User: A phenylalanine juts from a helix of the target, Acidobacteriota ribosomal protein uL29. How does this nanobody meet it?

Target: MKRKEQMDQLREMNAEELNEQADALKESLFRLKFRKTLGVGETVNDIRREKKTLARVYTLIGQKSKEEAGS

Starting nanobody, numbered sequentially: QVQLVESGGGSVQAGGSLRLSCAASGNLSSFDFVGWFRQAPGKEREGVAALNTRKGTRYYADSVKGRFTVSLDNAKNTVYLQMNSLKPEDTALYYCAAIGFVDDDENGTPYVEDYWGQGTQVTVSA

Advisor: That residue, Phe30, is surrounded by the binder's Phe33, Ala50, Tyr59 and Ile99. All structures and binding changes here are computed, not measured. Each mutant is compared with the parent, the best design so far.

User: What do the binder substitutions Phe33 to Glu and Ile99 to Tyr do?

Advisor: Predicted affinity falls sharply, and no reliable pose emerges. Both original residues, in CDR1 and CDR3, cover target Phe30. Adding charge and bulk around that ring may disrupt the fit.

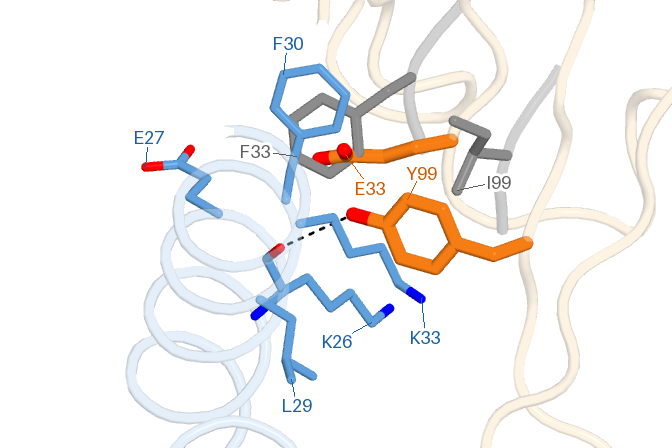
Phe33 to Glu and Ile99 to Tyr near target Phe30, with old side chains gray, new ones orange and target residues blue. Each close-up shows one of several predicted models, with close polar atoms joined by dashes; the text counts only contacts that most of the models share.

User: And Tyr59 to Ala with Pro110 to Ser?

Advisor: Predicted affinity holds steady. CDR2's Tyr59 gives up its packing and its hydrogen bond to target Glu27, but binder Asn52 bonds there instead. In CDR3, Ser110 trades packing on target Ala55 and Tyr58 for hydrogen bonds to Lys51's backbone, perhaps compensating.

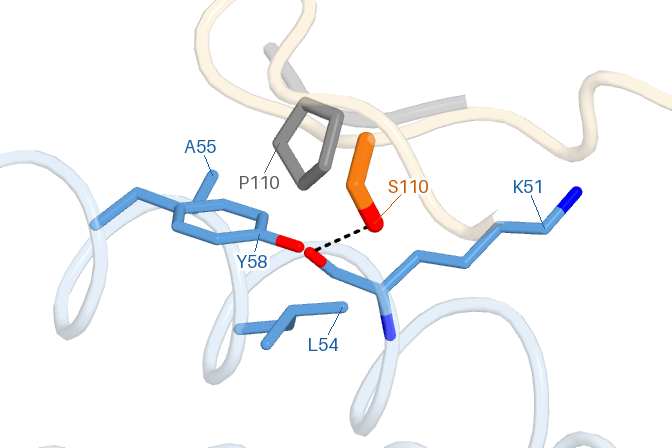
Pro110 to Ser beside target Lys51, Leu54, Ala55 and Tyr58.

User: Phe33 to Met and Ala50 to Phe?

Advisor: The predicted effect is strongly negative, with no dependable pose. CDR2's little Ala50 lies against target Phe30 and Phe34, where another ring may not fit, though Met33 could also contribute.

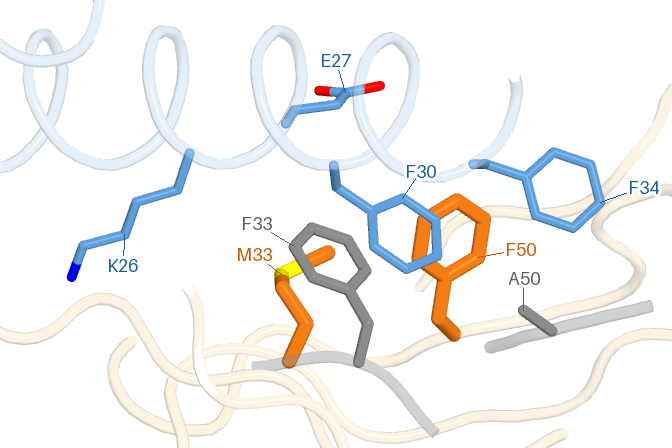
Phe33 to Met and Ala50 to Phe near target Phe30 and Phe34.

User: What about Phe33 to Leu with Phe101 to Lys?

Advisor: Predicted affinity drops steeply, leaving the pose uncertain. CDR3's Phe101 ordinarily rests on target Lys26 and Leu29. Lysine would bring like charge to a largely greasy contact, but its effect is inseparable from Leu33's.

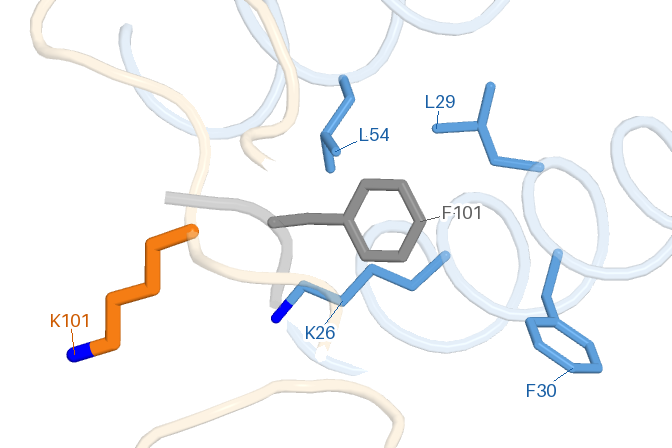
Phe101 to Lys beside target Lys26, Leu29, Phe30 and Leu54.

User: Ser30 to Gly and Thr109 to Asp?

Advisor: The predicted effect is neutral. Binder position 30, in CDR1, makes no lasting contact either way, and CDR3 position 109 only grazes target Ala55 before and after.

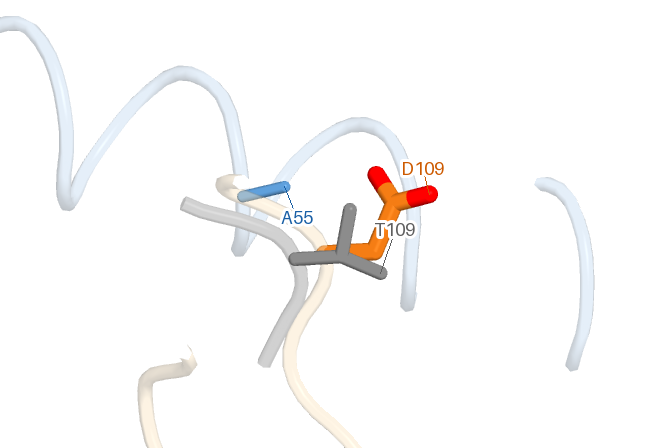
Thr109 to Asp near target Ala55.

User: How about Ile99 to Pro with Pro110 to Val?

Advisor: Predicted affinity falls, and the mutant has no trustworthy pose. In the parent, Ile99 touches target Phe30 and Lys33, while Pro110 meets Leu54, Ala55 and Tyr58. Moving a backbone-constraining proline could reshape CDR3.

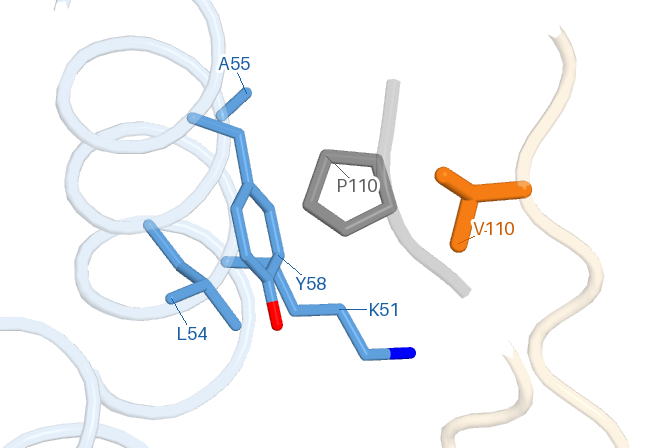
Pro110 to Val, overlaid on the parent's pose, near target Leu54, Ala55 and Tyr58.

User: Asp32 to Glu and Ala50 to Leu?

Advisor: A large fall in affinity is predicted, without a settled pose. CDR1's Asp32 forms a salt bridge with target Lys26. Glutamate keeps the charge but lengthens its reach, while leucine may crowd the target's two phenylalanines.

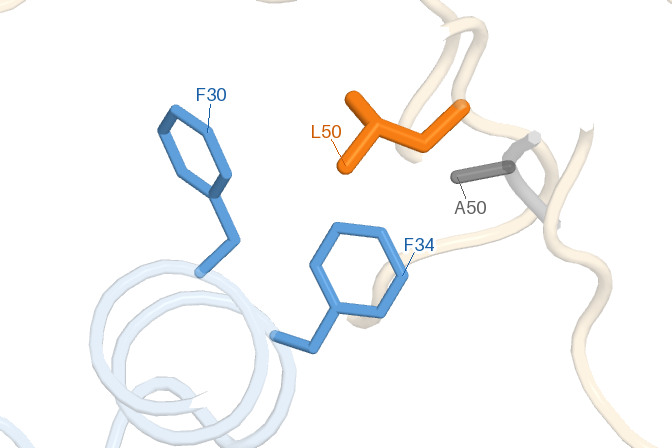
Ala50 to Leu beside target Phe30 and Phe34.

User: What happens with Ile99 to Thr and Asp114 to Asn?

Advisor: Predicted affinity hardly moves. Threonine, branched like isoleucine, still meets target Phe30. CDR3's Asp114 loses its salt bridge to target Lys33, which suggests that bridge is dispensable here.

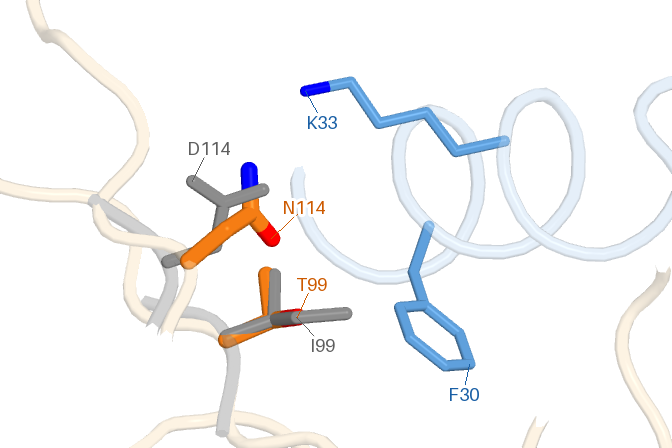
Ile99 to Thr and Asp114 to Asn near target Phe30 and Lys33.

User: Asp32 to Ser plus Phe101 to Ile?

Advisor: The predicted effect is negative, and the binding position is unresolved. Serine cannot form a salt bridge with target Lys26, and isoleucine offers Lys26 and Leu29 less surface than a ring. Either loss could matter.

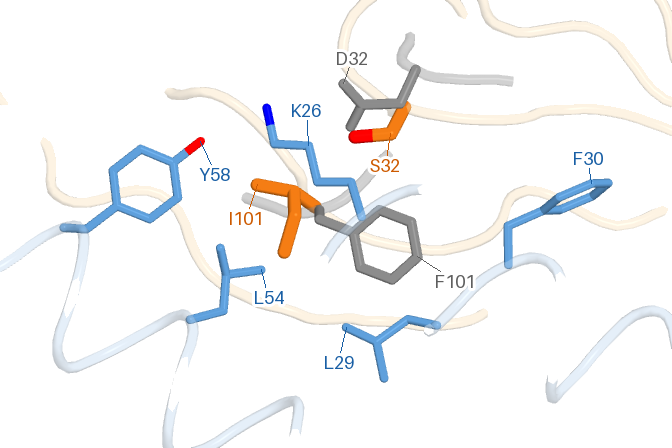
Asp32 to Ser and Phe101 to Ile near target Lys26 and Leu29.

User: And Gly108 to Asn with Asp114 to Gln?

Advisor: Affinity is predicted to stay level. CDR3's Gly108 merely brushes target Ala55, whereas asparagine hydrogen-bonds to target Thr59. Gln114 gives up the Lys33 bridge, so gain and loss may cancel.

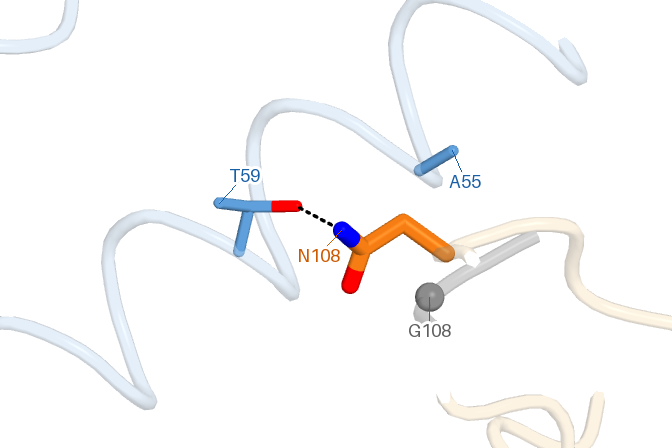
Gly108 to Asn beside target Ala55 and Thr59.

User: Asp103 to Asn and Gly108 to Tyr?

Advisor: There is no clear predicted change. CDR3 position 103 leans on target Tyr58 with or without its charge. Tyr108 adds packing against target Thr59, to no evident benefit.

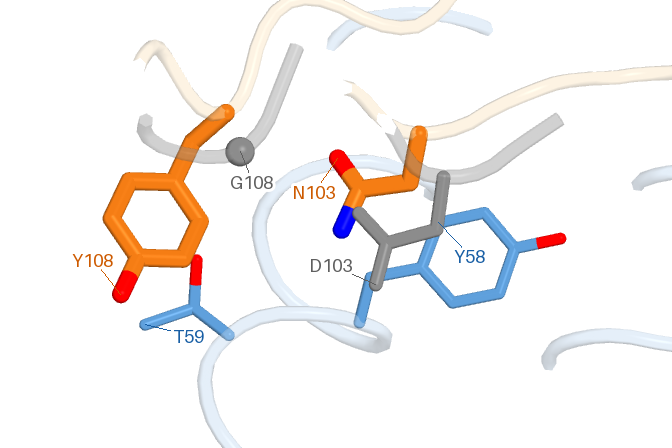
Asp103 to Asn and Gly108 to Tyr near target Tyr58 and Thr59.

User: What of Asn52 to Gly with Tyr59 to Arg?

Advisor: The predicted effect is negligible. Gly52 loses a marginal CDR2 contact with target Glu27. Arg59 replaces tyrosine's hydrogen bond to Glu27 with a salt bridge and lies along Phe30 and Phe34, but repulsion from target Arg31 may offset that.

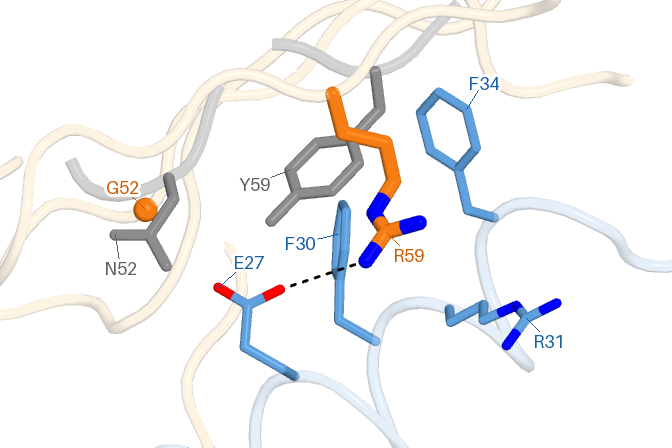
Asn52 to Gly and Tyr59 to Arg near target Glu27, Phe30 and Arg31.

User: Ala50 to Met and Asp103 to Trp?

Advisor: Predicted affinity declines, with no convincing pose. Methionine may overfill the space by target Phe30 and Phe34, or tryptophan may fit poorly against Tyr58.

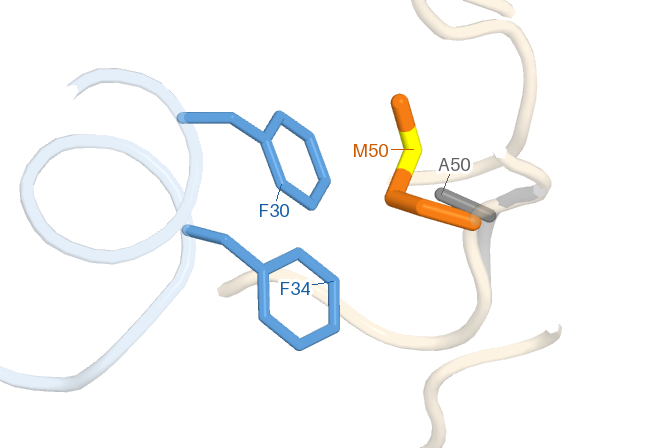
Ala50 to Met beside target Phe30 and Phe34.

User: Asp32 to Ser together with Ala50 to Ser?

Advisor: The predicted effect is heavily negative, and no firm pose appears. Serine is small, so crowding is an unlikely explanation. A hydroxyl against the target's phenylalanines may be unfavorable, as may losing the charge opposite Lys26.

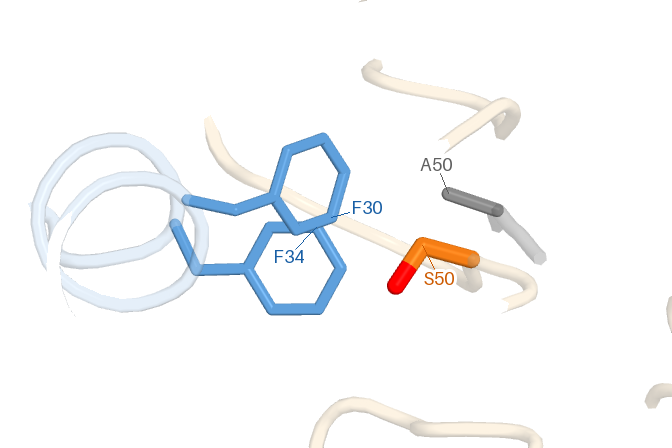
Ala50 to Ser near target Phe30 and Phe34.

User: Arg54 to Gln and Val112 to His?

Advisor: Predicted affinity is essentially unchanged. Removing CDR2's Arg54 ends both a salt bridge to target Asp23 and a like-charge encounter with Lys26, possibly an even trade. In CDR3, Val112 skims target Lys51, and histidine only skims Lys33.

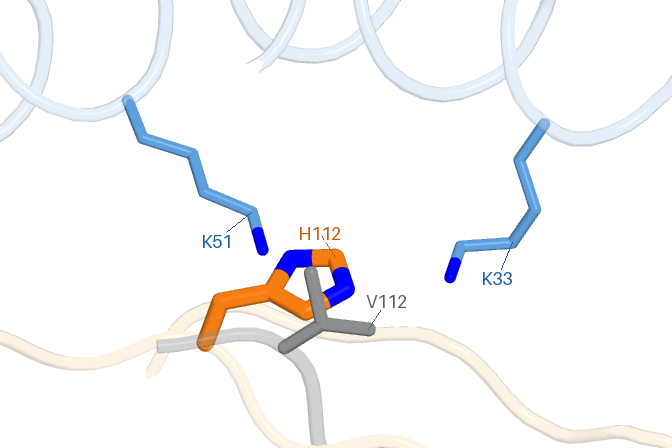
Val112 to His near target Lys33 and Lys51.

User: How do Phe101 to Trp and Val112 to Asp fare?

Advisor: Predicted affinity rises, making this mutant the parent. Tryptophan loses a backbone hydrogen bond to target Tyr58, but its broader ring keeps Lys26 and Leu29 while reaching Phe30, Lys33 and Leu54. Asp112 turns a glancing contact into salt bridges with target Lys33 and Lys51. Both plausibly help, though neither is tested alone.

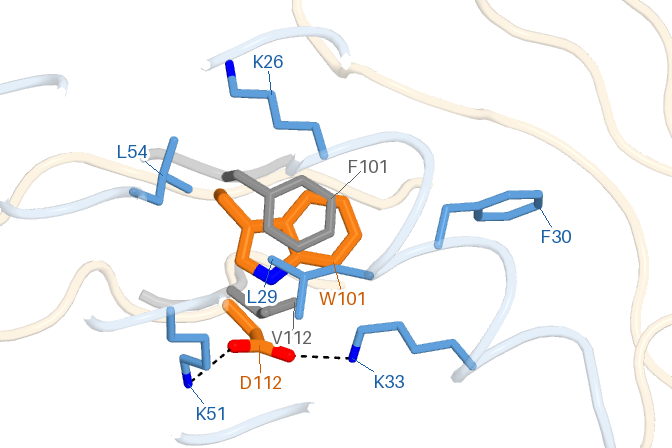
Phe101 to Trp and Val112 to Asp among target Leu29, Phe30, Lys33, Lys51 and Leu54.

User: Asp103 to Tyr with Pro110 to Val?

Advisor: The predicted effect is strongly positive, and both substitutions join the parent. Tyr103 keeps the contact with target Tyr58, adds packing on Ala55 and hydrogen-bonds to Thr59, using both ring and hydroxyl. Val110 leaves Tyr58 but still covers Leu54 and Ala55. Credit is shared, and valine's earlier setback may reflect the accompanying Pro99 or the different parent.

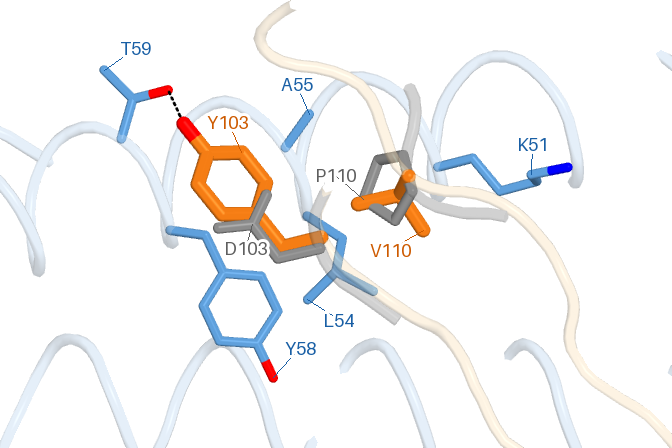
Asp103 to Tyr and Pro110 to Val beside target Leu54, Ala55, Tyr58 and Thr59.

User: Phe33 to Arg and Arg54 to Tyr?

Advisor: Predicted affinity stays about even, so the parent is kept. Arg33 loses contact with target Lys26, but still lies against Phe30 and forms a salt bridge with Glu27. Tyr54 gives up the Asp23 bridge and finds no stable partner. Binder position 33 apparently need not be aromatic in this setting.

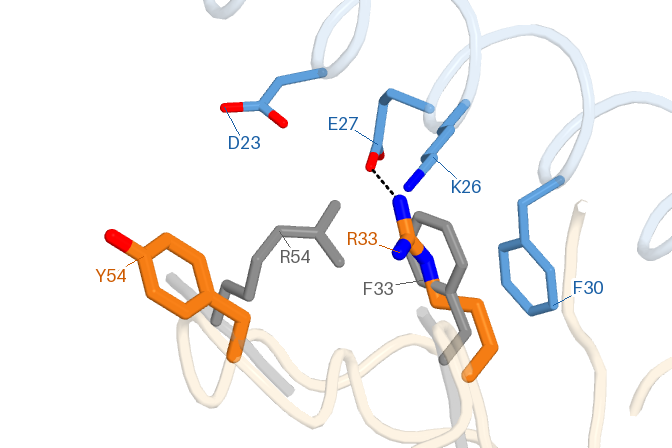
Phe33 to Arg and Arg54 to Tyr near target Asp23, Lys26, Glu27 and Phe30.

User: Which design is best overall, and what does this target want?

Advisor: The one carrying Trp101, Tyr103, Val110 and Asp112. Its predicted affinity is far above the starting design's, with moderate confidence in the modelled interface.

Final nanobody: QVQLVESGGGSVQAGGSLRLSCAASGNLSSFDFVGWFRQAPGKEREGVAALNTRKGTRYYADSVKGRFTVSLDNAKNTVYLQMNSLKPEDTALYYCAAIGWVYDDENGTVYDEDYWGQGTQVTVSA

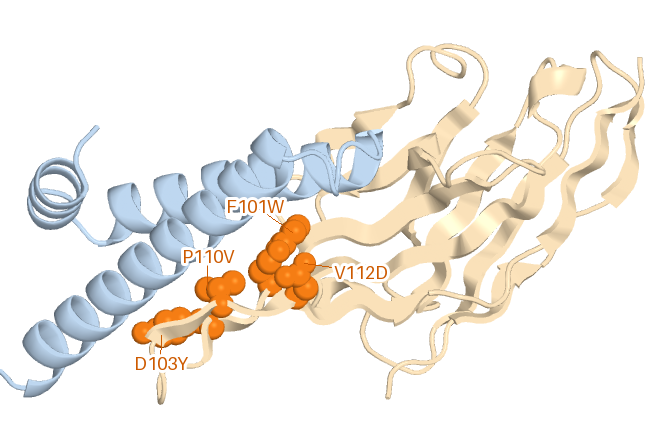
The final complex, with the target pale blue, the binder pale orange and substituted side chains as orange spheres.

The predictions favor nonpolar cover for the target's helices, with well-placed acids facing its lysines. In CDR3, that means a broad aromatic at 101 over target Leu29, Phe30 and Leu54, tyrosine at 103 reaching Tyr58 and Thr59, a compact hydrophobic residue at 110, and aspartate at 112 between Lys33 and Lys51.

They also favor keeping binder Ala50 against target Phe30 and Phe34, and Asp32 opposite Lys26. Every mutant altering either loses predicted affinity, although always with a second substitution. Target Phe30 stays covered with phenylalanine or arginine at binder position 33, and isoleucine or threonine at 99. Binder positions 54, 59, 108 and 114 appear more forgiving. On the same paired evidence, the choices to avoid are bulk or polarity at 50, glutamate, methionine or leucine at 33, proline or tyrosine at 99, and lysine or isoleucine at 101.